The target is a Crp-like helix-turn-helix domain protein from Hyphomicrobiales.

Target sequence: MHIHERLARWLLMSHDRVDGDEIILTHDFIALMLGVRRPSITTGLHLLEGKKLVRSERGRITIRDRRGLEDFAGEAYGKPEEEYSQLFGPQN

Starting antibody Fv, numbered sequentially along each chain: VH: EVKLQESGGGLVQPGGSLKLSCATSGFTFEDYPMYWVRQTPEKRLEWVAYIAIFDGRTYYPDTVKGRFTISRDNAKNTLYLQMSRLKSEDTAMYYCARLDLIMGLDYWGQGTTVTVSS VL: DIVLTQSPSSLSASLGDTITITCHASQNVDTLLSWYQQKPGNIPKLLIYKASKLHTGVPSRFSGSGSGTGFTLTISSLQPEDIATYYCQQHRGLSLTFGGGTKLEIK

A model of the two together, with the target as the first chain:
Amino acid sequence: MHIHERLARWLLMSHDRVDGDEIILTHDFIALMLGVRRPSITTGLHLLEGKKLVRSERGRITIRDRRGLEDFAGEAYGKPEEEYSQLFGPQN
Amino acid sequence: EVKLQESGGGLVQPGGSLKLSCATSGFTFEDYPMYWVRQTPEKRLEWVAYIAIFDGRTYYPDTVKGRFTISRDNAKNTLYLQMSRLKSEDTAMYYCARLDLIMGLDYWGQGTTVTVSS
Amino acid sequence: DIVLTQSPSSLSASLGDTITITCHASQNVDTLLSWYQQKPGNIPKLLIYKASKLHTGVPSRFSGSGSGTGFTLTISSLQPEDIATYYCQQHRGLSLTFGGGTKLEIK
């Protein structure tokens, strides 16, 4: 799974857990707790913002286009974890 | 349904070693940072290990640093804790738990008991 | 480490009472504070996250408030199933810390 698709999936999961469209977390905190360099979070969010999927501000990420973010995340999101396993780990 | 199940606990002498496992299902394991948390006989809750999702970074409190090693196998949806040079103060119920950045530790396993006694 | 100090360490109350448990953080944790319920013989279960948000399935008689360093858990209309130990916990960083617990008994 590509790191930016994983970031998009994390944003979708977080969006499911908040009221409205705002995730009130800093880039530093997200980077710390997910185990990634802060510039990688910032670059990933900038990419998604350039696609008009989110708006990224200091301490706040707003989901602007939920459907577009789901499409960017690909087959990894919008389906139960069970189906995710089937898509990425099937035995032939 | 989110499930976490620890195993591998038991009775061990001071200085001994144990490896705990935490089998998970019902969620995308690779997307969650994971913790081991223990509950002492006095009912105090303490984190003892953390593992990240992107760079494999691990982190430990000073009380166990150098003695405990957390690891994960995302292909098997399994978290591990290798414990060595065990001390009587490591006696506790050991839980695995997943971290959600918004909710905190939202799901915990059933726990596995480690008793360090001569 | 951020020290969480819970008060009281234990309390005894009657059915139908309203009780309040406090949690003080030694440093600012914003709203990254959660409350857990541990019934006798059971594992801890998440009750409240983000200081005030009820986890799925938690009765509305539970409520939480606070930010920064001062937090409260309030349980109204106490029921027999509320017999438990309650813990606060912060995740402002990787060093997760817990309060010492508050043991609630119904007399």

All structures and outcomes here were computed, not measured, and real binding may differ.

In silico, heavy D55L left affinity about where it was in the parent, meaning the best design so far. Asp55, in CDR-H2, had rested against target Gly35 and shared a backbone hydrogen bond with it, whereas leucine only brushed Gly35 and Val36. That loop contact appeared dispensable, and the change was not kept.

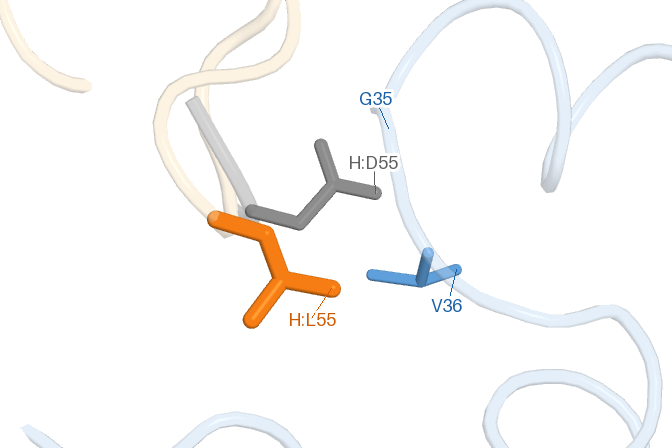
Heavy D55L beside target Gly35 and Val36, with the old side chain gray, the new one orange and target residues blue. Dashes in these pictures mark polar contacts in a single prediction; the text follows the consensus of the predictions, so the two can differ.

The predicted effect of heavy L99F on binding was an improvement. Both side chains at this CDR-H3 position lay against target Met33, but an aromatic ring offers methionine a broader surface. Heavy Tyr50 also settled against Met33, and the snugger enclosure probably outweighed a lost salt bridge between heavy Asp31 and target Arg6. This variant became the parent.

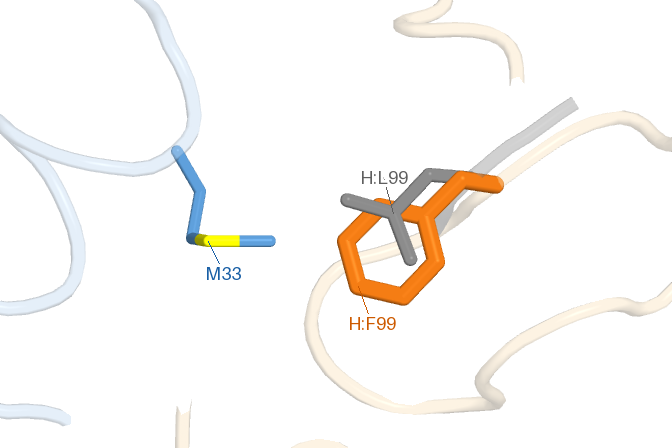
Heavy L99F with target Met33.

Modelled binding strength for heavy M103E was higher than for the parent. Methionine, in CDR-H3, had simply leaned on target Arg17. Glutamate preserved that contact and added a salt bridge, and heavy Asp106 formed one with Arg17 too. Extra negative charge plausibly suited an arginine that had started out close to the positive heavy Arg98. The change was carried forward.

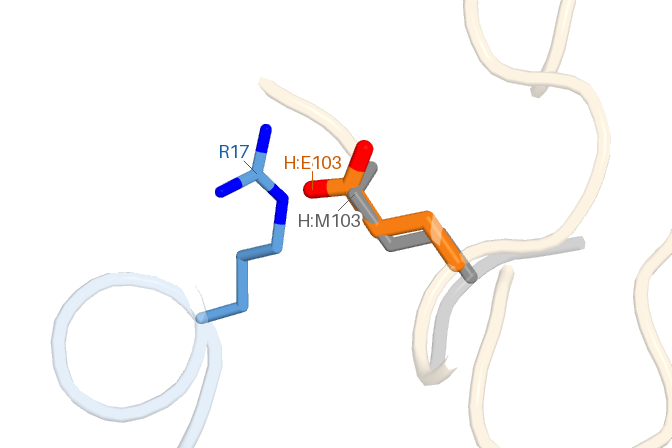
Heavy M103E with target Arg17.

In silico, heavy I53S made little difference to affinity. This CDR-H2 residue kept its backbone hydrogen bonds to target Arg6 and Leu34, while trading hydrophobic contact with Leu34 for a side-chain hydrogen bond to that residue's backbone. The main chain seemed to do most of the work here. The parent stayed.

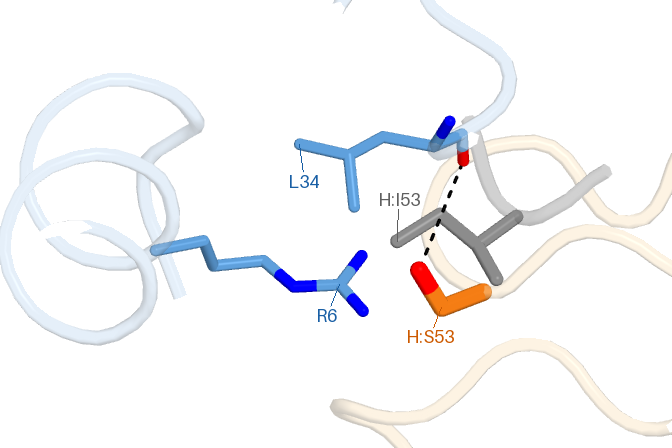
Heavy I53S with target Arg6 and Leu34.

The computed effect of heavy L101F on binding was a large reduction. Leu101 of CDR-H3 had nestled among target Trp10, Leu25, Phe29, Ile30, Met33 and Leu34. Phenylalanine no longer engaged Ile30, and light Leu32 lost its hold on target Leu25 and Phe29. The ring was probably the wrong shape for this hydrophobic pocket, and it was rejected.

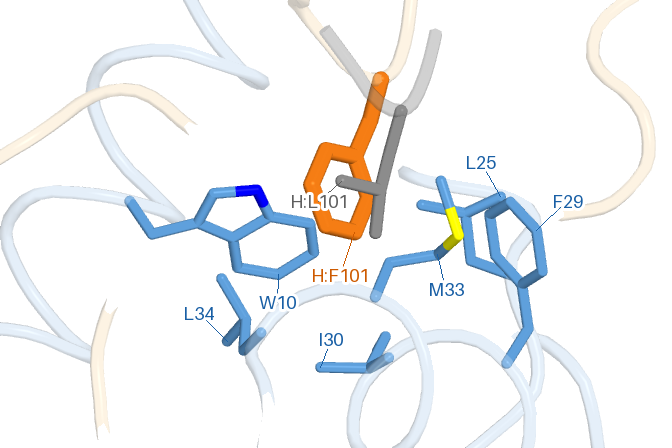
Heavy L101F among target Trp10, Leu25, Phe29, Ile30, Met33 and Leu34.

Predicted binding strength for heavy I53E with heavy R57D was far below the parent's. The antibody docked differently: Glu53 abandoned target Arg6 and Leu34 for hydrogen bonds along Ser40 to Thr43, and Asp57 grazed His2 and His4, where arginine had contacted Gly35 and Val36. A charge beside hydrophobic Leu34 may have been unwelcome, but neither CDR-H2 change could be blamed alone. Both were dropped.

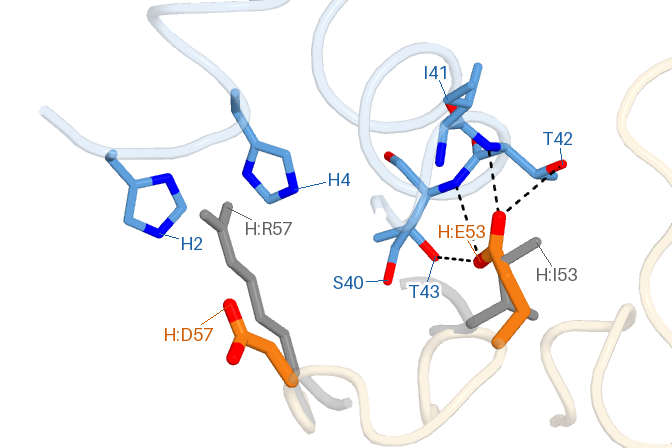
Heavy I53E and R57D near target His2, His4 and Ser40 to Thr43, with the old binder laid onto the new pose.

In silico, heavy Y32L lowered affinity sharply. Tyr32 of CDR-H1 had lain against target Met13 while hydrogen bonding to Arg17. Leucine retained only the Met13 contact, and heavy Asp31 slipped away from that methionine. The site seemed to need tyrosine's flat ring, perhaps along with its hydroxyl, so Tyr32 remained.

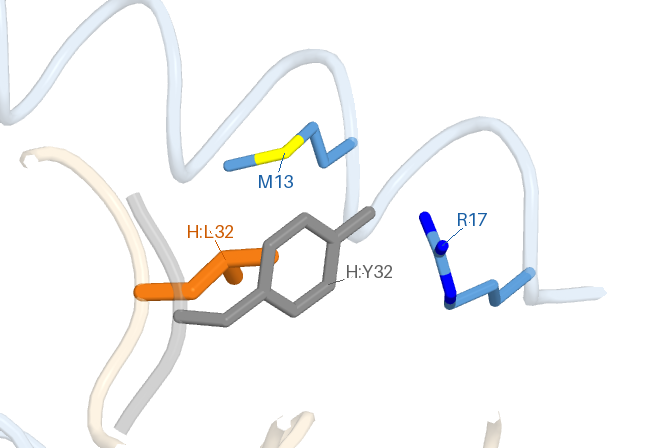
Heavy Y32L with target Met13 and Arg17.

The modelled effect of heavy D55E with light G93S was neutral. Glu55 gave up the backbone hydrogen bond to target Gly35 and only skimmed Gly35, Val36 and Arg37. In CDR-L3, Gly93 had been marginally in reach of target Phe29 and Met33, and serine made no lasting contact. Both positions looked peripheral, and neither change was kept.

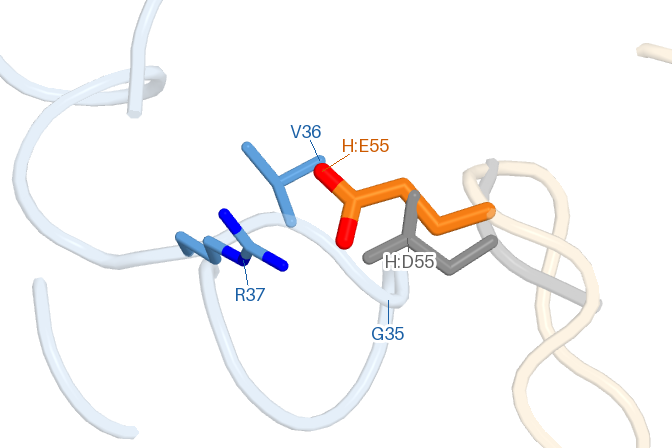
Heavy D55E beside target Gly35, Val36 and Arg37.

Computed binding strength for heavy D106G was level with the parent's. Glycine removed this CDR-H3 residue's salt bridge to target Arg17, but heavy Asp100 and Glu103 still paired with the arginine, probably making Asp106 redundant. The parent was retained.

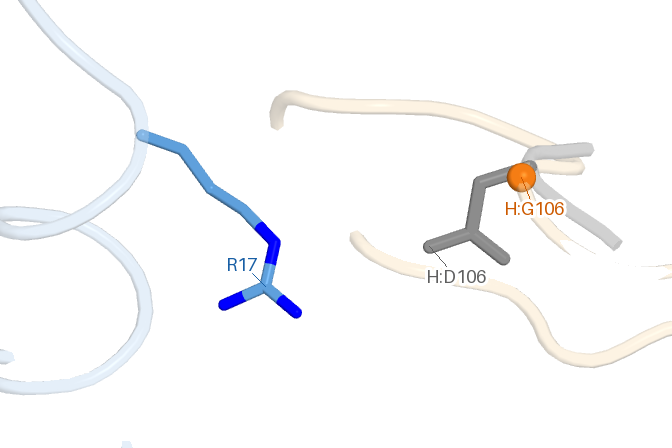
Heavy D106G with target Arg17.

In silico, heavy E30D with heavy F54D weakened binding greatly, and the complex could not be placed reliably. Glu30 of CDR-H1 had made a backbone hydrogen bond to target Arg6, while Phe54 of CDR-H2 had covered Ile3, Arg6, Leu34 and Val36. Putting a small charged group on that largely hydrophobic patch was the likelier culprit, though it was not tested alone. The pair was discarded.

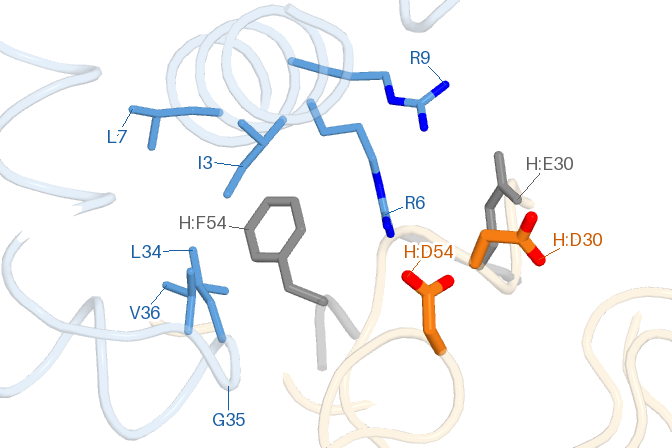
Heavy F54D and E30D laid onto the earlier design's pose, near target Ile3, Arg6, Arg9, Leu34 and Val36.

The predicted effect of heavy Y35M on binding was negligible. Tyr35 of CDR-H1 had only just reached target Met33, and methionine made no consistent contact, so there was apparently little to lose. The change was set aside.

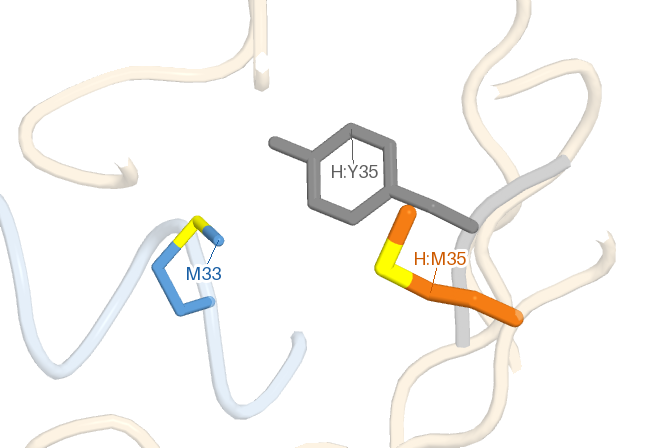
Heavy Y35M with target Met33.

Modelled binding strength for heavy Y32Q with heavy Y50V fell far below the parent's, and no dependable arrangement emerged. The changes removed the ring that spanned target Met13 and Arg17, and the CDR-H2 ring that lay against Met33 and hydrogen bonded to its backbone. Losing Tyr32 had already been costly by itself, so the role of Val50 stayed uncertain. Neither was adopted.

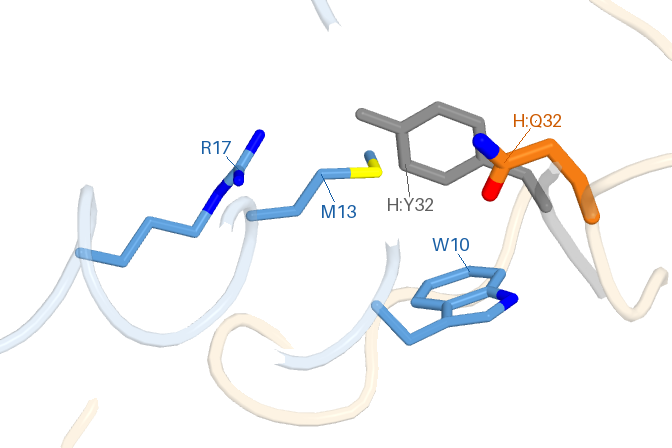
Heavy Y32Q near target Trp10, Met13 and Arg17.

In silico, heavy I53S with light G93Q raised affinity. Ser53 kept the backbone hydrogen bonds to target Arg6 and Leu34 without isoleucine's hydrophobic contact, and Gln93 had no stable partner on the target. Nearby, heavy Phe54 gained a backbone hydrogen bond to Arg6, and heavy Tyr59 met target Leu32. Since I53S alone had been neutral, the gain presumably involved Gln93 or the combination, but the contacts did not show how. This variant became the parent.

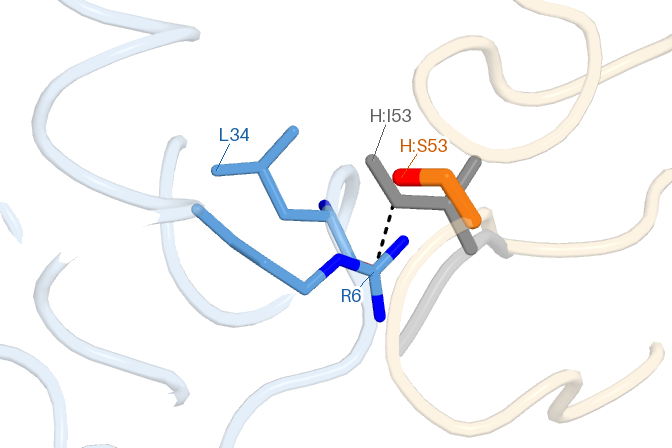
Heavy I53S with target Arg6 and Leu34.

The computed effect of heavy A52S with heavy L101N on binding was a severe reduction, with no trustworthy model of the complex. Ala52 of CDR-H2 had only fringed target Met33, Leu34 and Gly35, whereas Leu101 had filled the hydrophobic pocket. A polar amide would be costly to bury there, making Asn101 the more probable, though unproven, cause. Both changes were rejected.

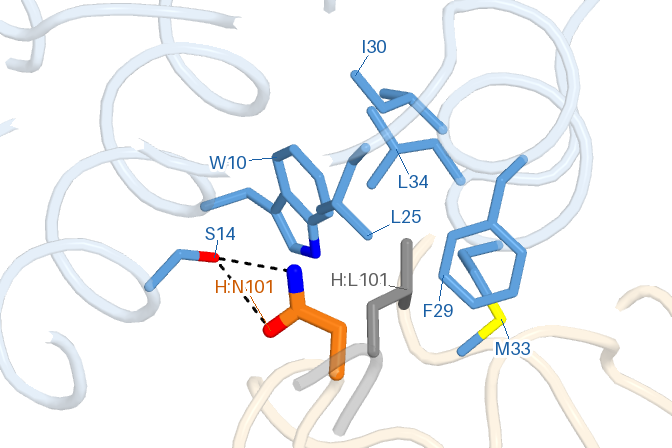
Heavy L101N among target Trp10, Ser14, Leu25, Phe29, Ile30, Met33 and Leu34.

Predicted binding strength for heavy Y32K with heavy Y50W was far lower than the parent's, and the binding geometry was unresolved. Lysine replaced the ring on target Met13 with a positive charge near Arg17, while tryptophan added bulk and removed the hydroxyl beside Met33. Either could have hurt, and the parent stood.

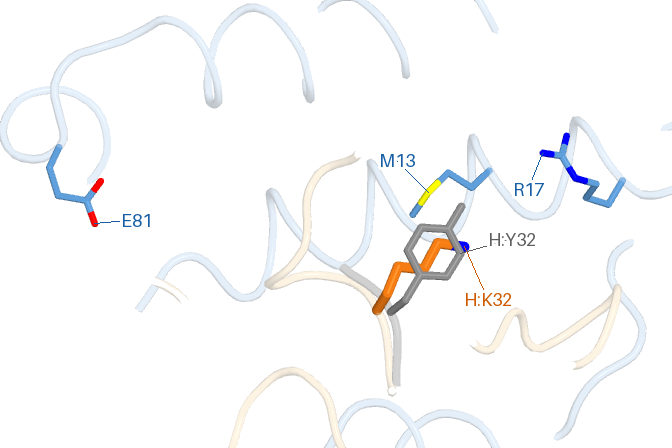
Heavy Y32K near target Met13, Arg17 and Glu81.

In silico, heavy D31I left affinity roughly unchanged. In CDR-H1, isoleucine exchanged a salt bridge with target Arg9 for nonpolar contact, stayed against Met13 and gained a backbone hydrogen bond to Trp10. Heavy Tyr32 and Pro33 also reached Trp10, perhaps offsetting the lost bonds from heavy Glu30 to Arg9 and from Tyr32 to Arg17. That last loss suggested Tyr32's ring mattered more than its hydrogen bond. The change was not kept.

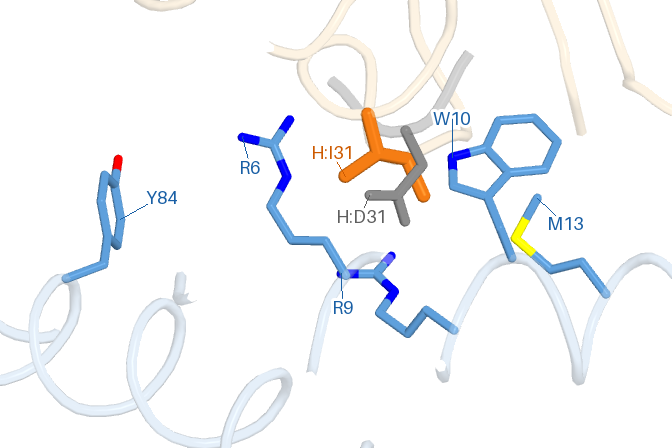
Heavy D31I with target Arg6, Arg9, Trp10, Met13 and Tyr84.

The best design carried heavy I53S, L99F and M103E with light G93Q. It was predicted to bind far better than the start, with a confidently modelled interface.

Final sequence: VH: EVKLQESGGGLVQPGGSLKLSCATSGFTFEDYPMYWVRQTPEKRLEWVAYIASFDGRTYYPDTVKGRFTISRDNAKNTLYLQMSRLKSEDTAMYYCARFDLIEGLDYWGQGTTVTVSS VL: DIVLTQSPSSLSASLGDTITITCHASQNVDTLLSWYQQKPGNIPKLLIYKASKLHTGVPSRFSGSGSGTGFTLTISSLQPEDIATYYCQQHRQLSLTFGGGTKLEIK

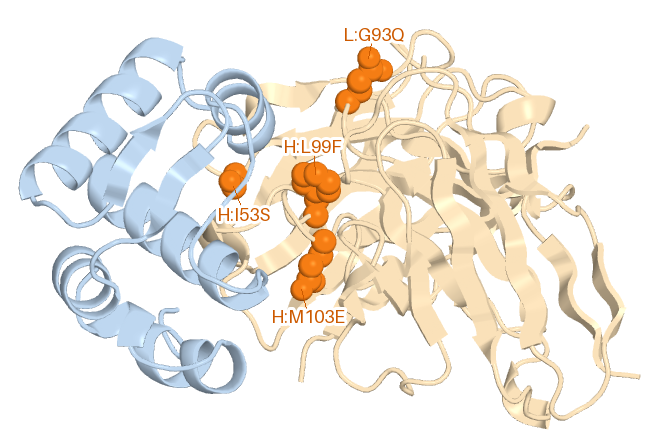
The final complex, with the target pale blue, the binder pale orange and side chains that differ from the start as orange spheres.

For this target, the predictions favor a well-fitted hydrophobic core bordered by acidic residues. They favor leucine at heavy 101 in the pocket lined by target Trp10, Leu25, Phe29, Ile30, Met33 and Leu34, tyrosine at heavy 32 against Met13, and phenylalanine at heavy 99 against Met33. Heavy Phe54 and Tyr50 also look worth keeping, although they were only changed in pairs. Target Arg17 suits acidic partners at heavy 100 and 103, with no apparent need for another at 106. Heavy 53 can be small if its backbone bonds survive, and serine there was favored alongside light Gln93. Heavy 31, 35 and 55 tolerated the changes tried. The predictions argue against a bulkier or polar residue at heavy 101, replacing heavy Tyr32, and, more tentatively, acidic side chains at heavy 53 or 54 beside target Leu34.